Fitting a nanobody to the chaperone NapD

How does a binder cover an oily patch that is ringed with acids? That is the problem posed by this site on NapD, a chaperone from Candidatus Thioglobus. Isoleucines, an alanine and a proline offer nonpolar surface across helices and loops, while nearby glutamates and aspartates carry charges that are costly to shield from water.

The target sequence is: MEQTKDSIDICGVLVHTSKGKEEEVKNALSIIEGVEVHHTTQDSRLLVTIELQGRKQIMDTMGSFNDIPYVISTVLTYQHSEEV

The starting nanobody is: QVQLVESGGGLVQAGGSLRLSCAASESSVILIITGWFRQAPGPEREFVATISLSGRSTYYRNSVKGRFTISRDNAKNTVYLQMNNMKPEDTAVYYCAAPILDLRNGGSLNLYWGQGTQVTVSS

Computed backbone of the complex, before any changes:
Amino acid sequence: MEQTKDSIDICGVLVHTSKGKEEEVKNALSIIEGVEVHHTTQDSRLLVTIELQGRKQIMDTMGSFNDIPYVISTVLTYQHSEEV
Amino acid sequence: QVQLVESGGGLVQAGGSLRLSCAASESSVILIITGWFRQAPGPEREFVATISLSGRSTYYRNSVKGRFTISRDNAKNTVYLQMNNMKPEDTAVYYCAAPILDLRNGGSLNLYWGQGTQVTVSS
């Protein structure tokens, strides 16, 4: 279903990295549009949000995280759509 | 001493085309997800386009969709930005950026930015 131009989508993603590679993965994520790294846990997980217009674009963006070396897994933690 | 180097900038008339290149200075490295960004006078550096390592996922700033195409040639460690139907508002310094996997030193992964190339679109 096509969203209106005022729709914003956001999702939370836990990105598990190899131990000792958290900063490198965080820096790689920093150039991806709509992506923000909020927190790094002691067990090598990054708390990430993706905020873009359109659910398809969020899912494509999350899928691209798996191309980054030292990313072990990605887990969608929540998804929210909000009309602005 | 890996570097990203942009080339292909210059002066073009409105409606014209330019092709930018972003290449690593060293052949033993791999550019991962790679992006183009631009900075005009005033505001912060803004996103233009990104391409995944495989080249299968691309994303564009809305104002350039249908006019700009990002692509890559992994055999050459090079990412391209084809800019068509250019407009005066496209005038900026264009930068490429990528996390680079360096196979020589235990597989380090670091983010690099190029030095920038000026693009000027005259009316």

All structures and outcomes here are model predictions, and none has been checked by experiment. Residues are numbered sequentially along each chain, not by an antibody scheme. Changes are always in the binder, and each mutant is built on and compared with the baseline, the best design up to that point.

The first mutant is S54I+L101P. S54, in CDR2, only grazes target D67, while L101, in CDR3, rests on target P69. After these changes, the binder is predicted to show a large loss in affinity. It has no reliable docked position. Proline may distort CDR3, or isoleucine may sit badly beside an acid, but the pair cannot be separated.

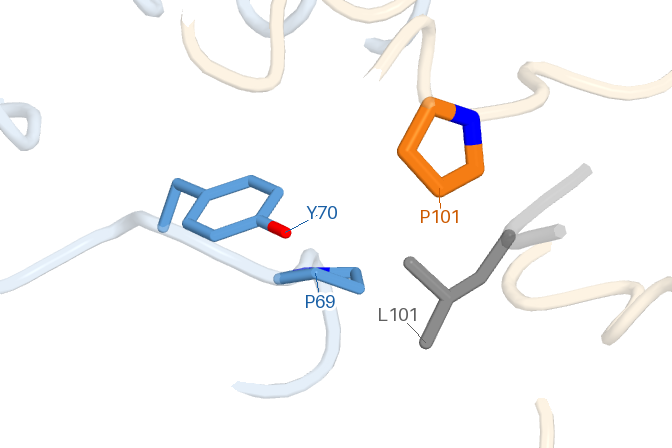
L101P overlaid on the earlier pose near target P69 and Y70, with the old side chain gray, the new one orange and target residues blue. Only one of the repeated predictions is pictured each time, with dashes for its possible hydrogen bonds; the description keeps to bonds found in a majority of the models.

L53W enlarges a CDR2 leucine that lies against target D67. It seems from the model that this change is unfavorable to binding. The complex becomes uncertain, perhaps because the indole ring is too bulky for the space beside the aspartate.

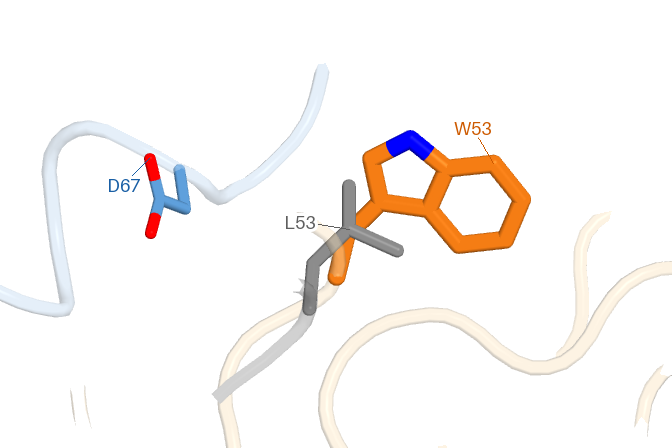
L53W beside target D67.

L111F replaces a CDR3 leucine that touches target I31. With this mutant, interaction with the target is expected to be disfavored. No clear binding mode emerges. Both side chains are hydrophobic, so the flat, rigid shape of the ring is the likelier problem.

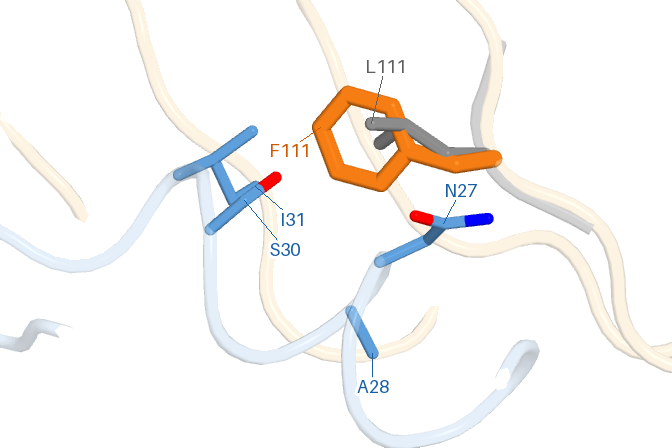
L111F overlaid on the earlier pose, with target N27, A28, S30 and I31.

I32Y alters the binder's CDR1 isoleucine that sits against target I68 and P69. For the binder in complex, this is a predicted affinity-enhancing change. Y32 keeps only the contact with P69, and binder L109 gains a backbone hydrogen bond to target E24. Aromatic rings often stack well on proline, which may help seat the binder. I32Y joins the baseline.

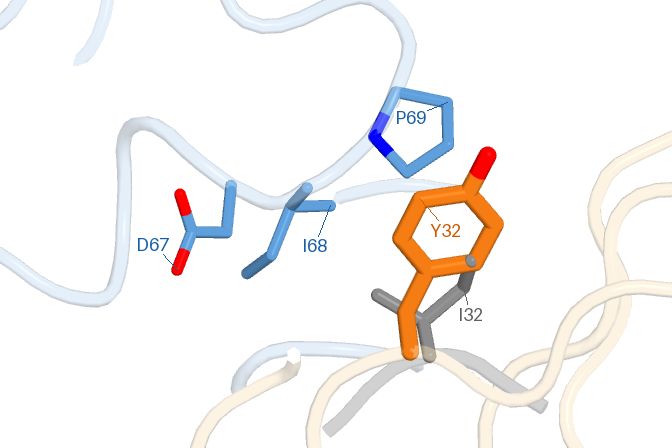
I32Y with target D67, I68 and P69.

P99E puts an acid in place of the CDR3 proline that meets target A28. After P99E, the computed affinity falls sharply, and the binder finds no settled position. A carboxylate would probably lose its water against this nonpolar spot with nothing to pair with, and the loop also loses proline's rigidity.

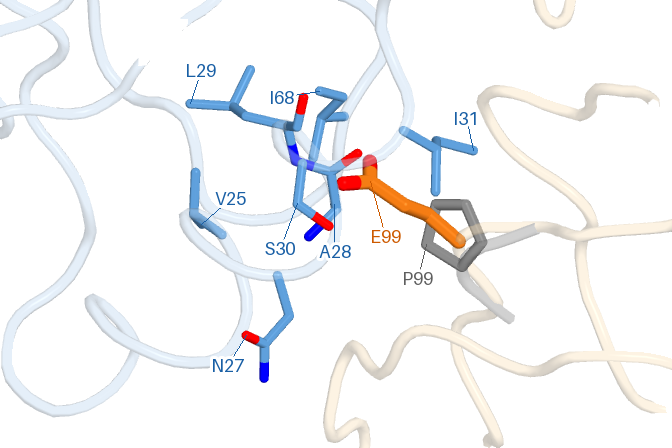
P99E overlaid on the earlier pose, with target residues including A28, I31 and I68.

In I33Q+A97M, the original CDR1 residue I33 touches target I32, and A97, at the base of CDR3, just reaches target I31. The pair appears strongly unfavorable to modelled binding. The docking is unreliable. A polar amide on a greasy contact could be responsible, as could a long methionine in a small space.

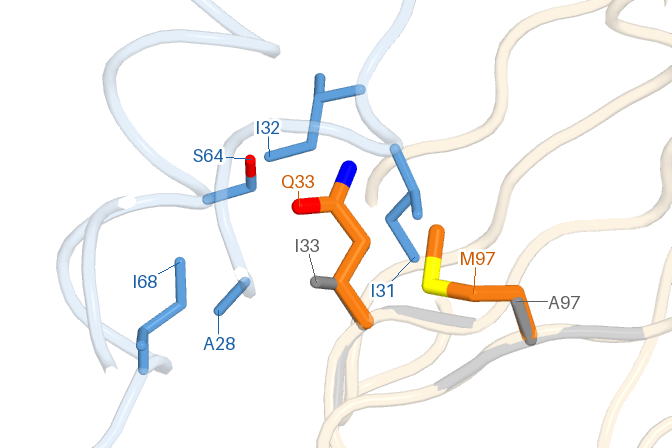
I33Q+A97M overlaid on the earlier pose, with target residues including I31 and I32.

Y32L swaps the tyrosine on target P69 for an aliphatic side chain. Under Y32L, the predicted interaction is heavily disfavored, with no dependable pose. Since tyrosine also outperforms isoleucine here, hydrophobicity alone does not seem to be enough.

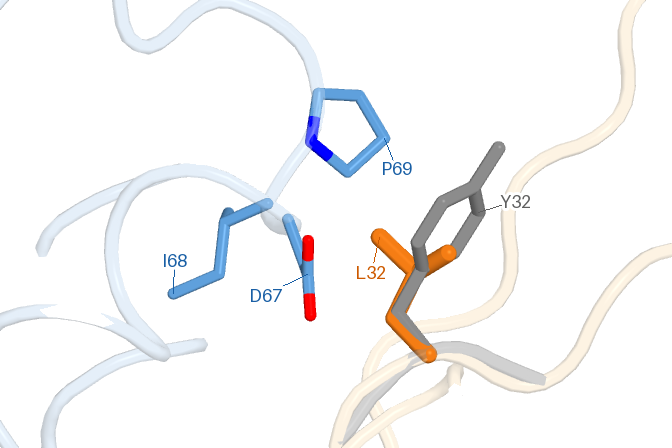
Y32L overlaid on the earlier pose, with target D67, I68 and P69.

L101I+G107I changes two CDR3 residues. L101 now touches target P69 and Y70, and the backbone of G107 hydrogen-bonds to that same Y70. This mutant is computed to reduce affinity greatly, and its placement is unresolved. Glycine allows backbone angles that isoleucine resists, making G107I a plausible but unproven cause.

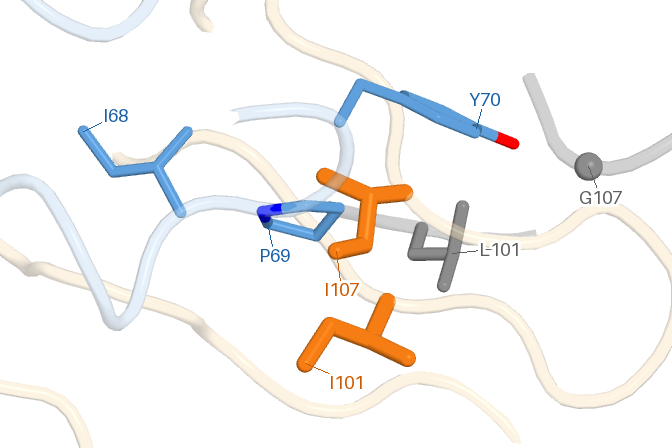
L101I+G107I overlaid on the earlier pose, with target I68, P69 and Y70.

L109F alters a CDR3 leucine that nestles among target E24, P69 and Y70, with its backbone bonded to E24. After this change, the binder is expected to lose affinity. The ring additionally reaches target A28 and I68, but the hydrogen bond disappears and binder L101 comes off P69. The bigger side chain seems to win its contacts by pushing the loop out of place.

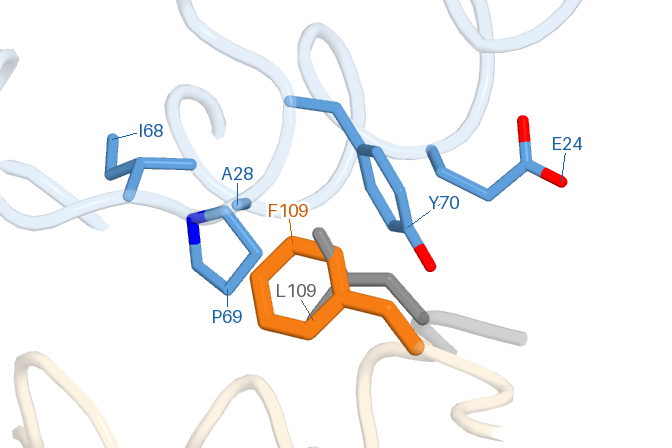
L109F among target E24, A28, I68, P69 and Y70.

S54D adds a negative charge where serine brushes target D67. In the model, this change is favorable to binding. D54 makes no persistent contact with the target, so the contacts do not explain the gain. S54D is carried into the baseline.

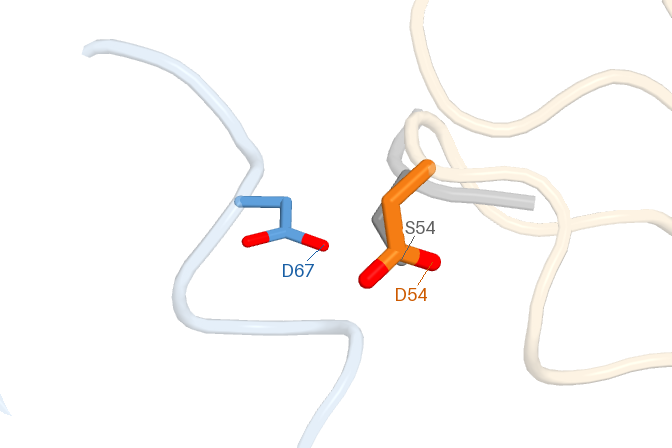
S54D near target D67.

A97V+L101F enlarges two CDR3 residues: A97, now resting on target I31, and L101, on target P69 and Y70. Interaction is predicted to be strongly disfavored. Both new side chains keep those partners, and binder Y32 adds target D67. The contacts offer no explanation, though the added bulk could strain the loop.

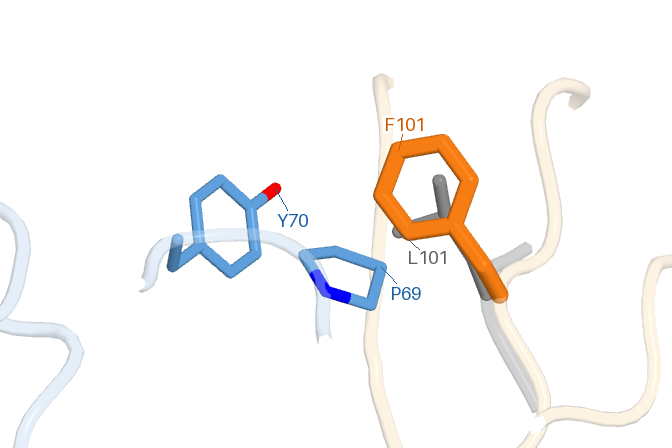
L101F with target P69 and Y70.

L109Y returns to the leucine lodged against target E24, P69 and Y70. For the complex, this is a severely affinity-reducing change by prediction. No trustworthy pose remains. Together with the phenylalanine result, this suggests a space too tight for a ring, where a hydroxyl only adds difficulty.

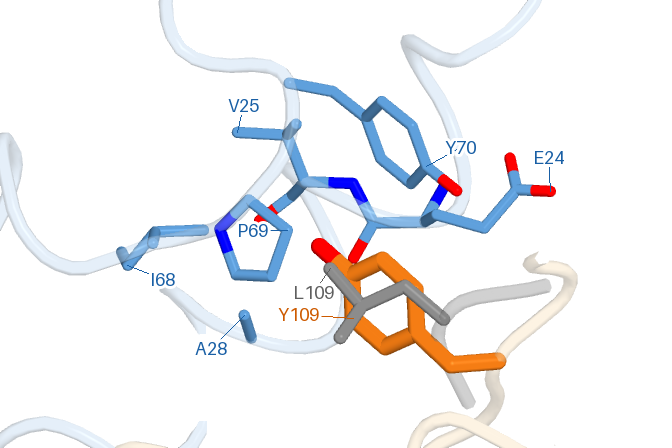
L109Y with target residues including E24, P69 and Y70.

I33L moves a single methyl branch on the binder residue that touches target I32. After I33L, the modelled affinity drops steeply, and the binder cannot be placed with confidence. Size and hydrophobicity are essentially unchanged, so isoleucine's branch next to the backbone probably matters for the fit or for the shape of CDR1.

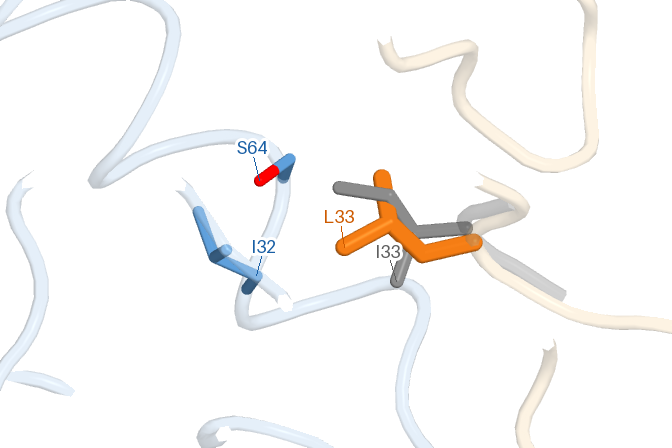
I33L with target I32 and S64.

Y59K replaces a CDR2 tyrosine that spans target E33, L52 and Q57. It seems to be unfavorable to predicted binding. The lysine only skims target L52, Q57 and T61, and forms no salt bridge with E33. Binder Y32 picks up target D67, but L109 loses its hydrogen bond to target E24. A flexible, charged chain is probably a poor substitute for firm nonpolar packing.

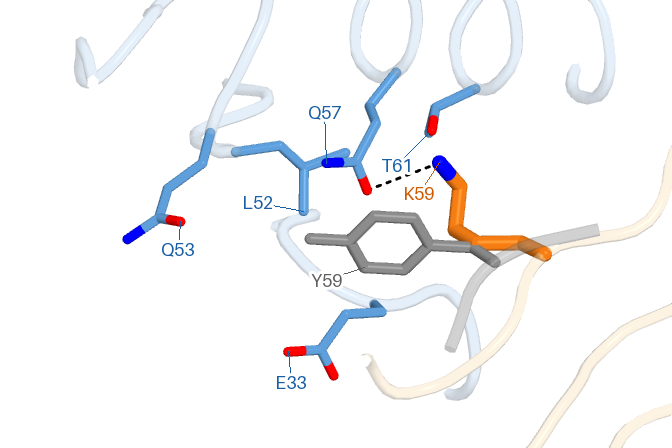
Y59K with target E33, L52, Q53, Q57 and T61.

Y32W+L111I changes the tyrosine on target P69 and the leucine that now touches target N27 and I31. Under this pair, the computed interaction is much weaker, and no convincing complex forms. Tryptophan may be too large, or isoleucine wrongly branched, and either could account for the result.

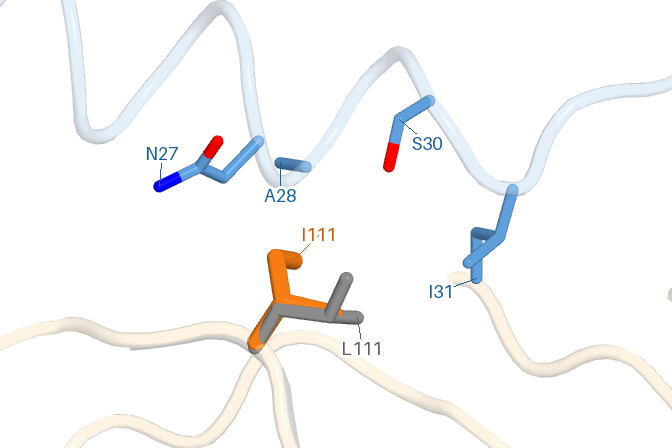
L111I overlaid on the earlier pose, with target N27, A28, S30 and I31.

L53T puts a smaller, polar residue in place of the leucine on target D67. This is an approximately affinity-neutral change in the model. Threonine hardly reaches D67, and binder L101 slips off target Y70. The leucine contact apparently contributes little, even though tryptophan is poorly tolerated there. The baseline keeps L53.

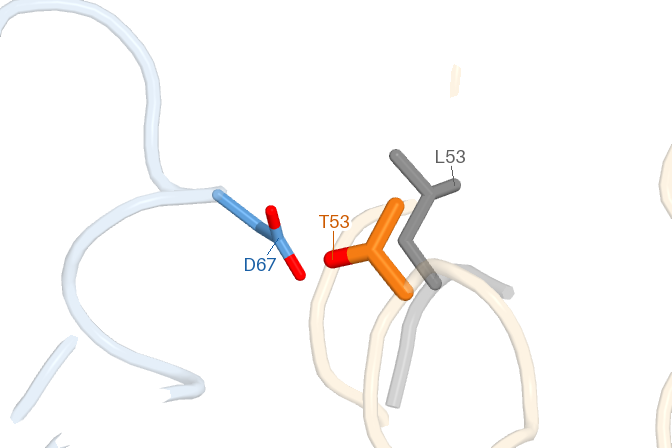
L53T beside target D67.

Y59S+L109K replaces the tyrosine on target E33, L52 and Q57 and the leucine on target E24, P69 and Y70. After these changes, a large loss in affinity is expected. The binder has no well-defined position. Both changes remove nonpolar packing, and any attraction between lysine and target E24 seems unable to compensate.

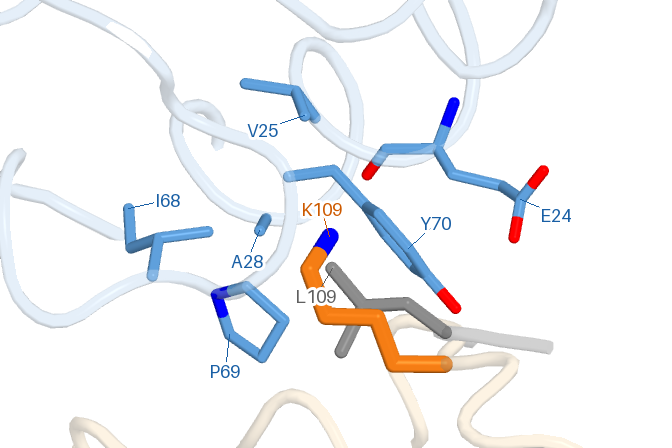
L109K overlaid on the earlier pose, with target residues including E24, P69 and Y70.

Y59L+L101V shrinks that same tyrosine, along with the leucine on target P69 and Y70. The pair appears favorable to computed binding. L59 keeps target L52 and Q57 but leaves E33, and V101 keeps only P69. Binder I33 now reaches target I68 and binder S57 meets target D60, while A97 loses target I31. Smaller hydrophobic side chains may let the surfaces settle together differently, although neither change can be credited alone. Both enter the baseline.

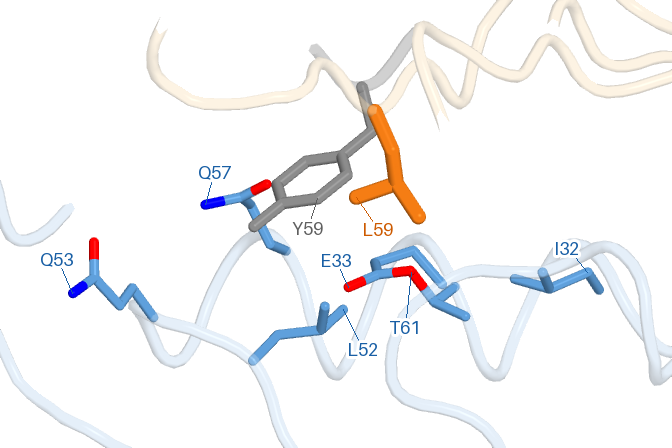
Y59L with target residues including E33, L52 and Q57.

D54S+P99V restores serine where D54 now lies close to the like charge of target D67, and replaces the proline on target A28. With this mutant, the predicted interaction is strongly disfavored. Yet binder S54 and S52 both hydrogen-bond to D67, and V99 still touches A28. Binder I33 loses target I68. Losing proline's constraint may contribute, as may undoing the earlier S54D gain, but the new hydrogen bonds do not rescue the design.

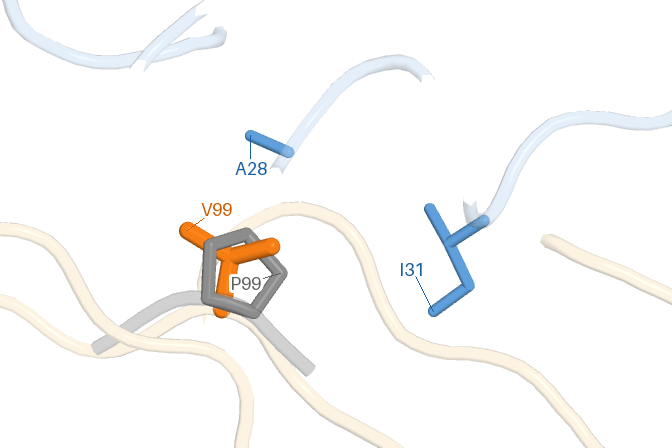
P99V with target A28 and I31.

The best design overall carries I32Y+S54D+Y59L+L101V. It is predicted to bind far better than the starting nanobody, with moderate confidence in the modelled interface.

Its sequence is: QVQLVESGGGLVQAGGSLRLSCAASESSVILYITGWFRQAPGPEREFVATISLDGRSTLYRNSVKGRFTISRDNAKNTVYLQMNNMKPEDTAVYYCAAPIVDLRNGGSLNLYWGQGTQVTVSS

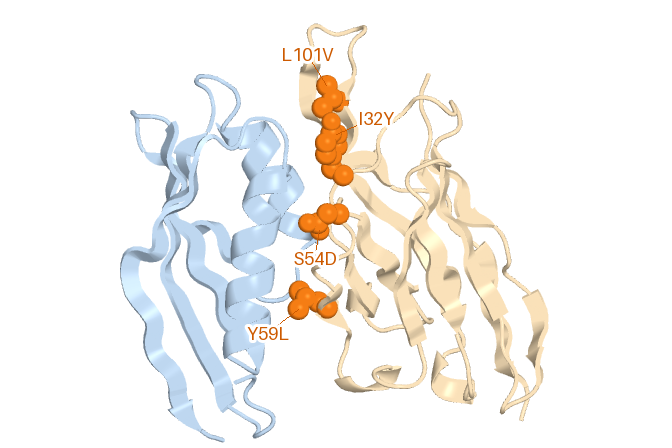
The whole final complex, with the target pale blue, the binder pale orange and the side chains that differ from the start as orange spheres.

The predictions favor closely fitted nonpolar side chains on this target. Around target P69 and Y70, they favor tyrosine at binder position 32 and leucine at 109, with backbone hydrogen bonds from G107 to target Y70 and from L109 to target E24. Across target A28, I31 and I32, they favor keeping binder P99, L111 and I33. Framework residues F37 and F47 touch target I31 and E33 but were never varied.

Leucine at binder position 59, against target L52 and Q57, and valine at 101, against target P69, are favored as a pair. Binder position 53 accepts leucine or threonine, and 54 does better as aspartate than serine despite the neighboring target acid, for reasons the contacts leave open.

The models argue against rings at binder positions 109 and 111, tryptophan at 53, glutamate at 99 and lysine at 59, and even against the modest step to leucine at 32 or 33. Here, shape seems to count for more than extra contacts.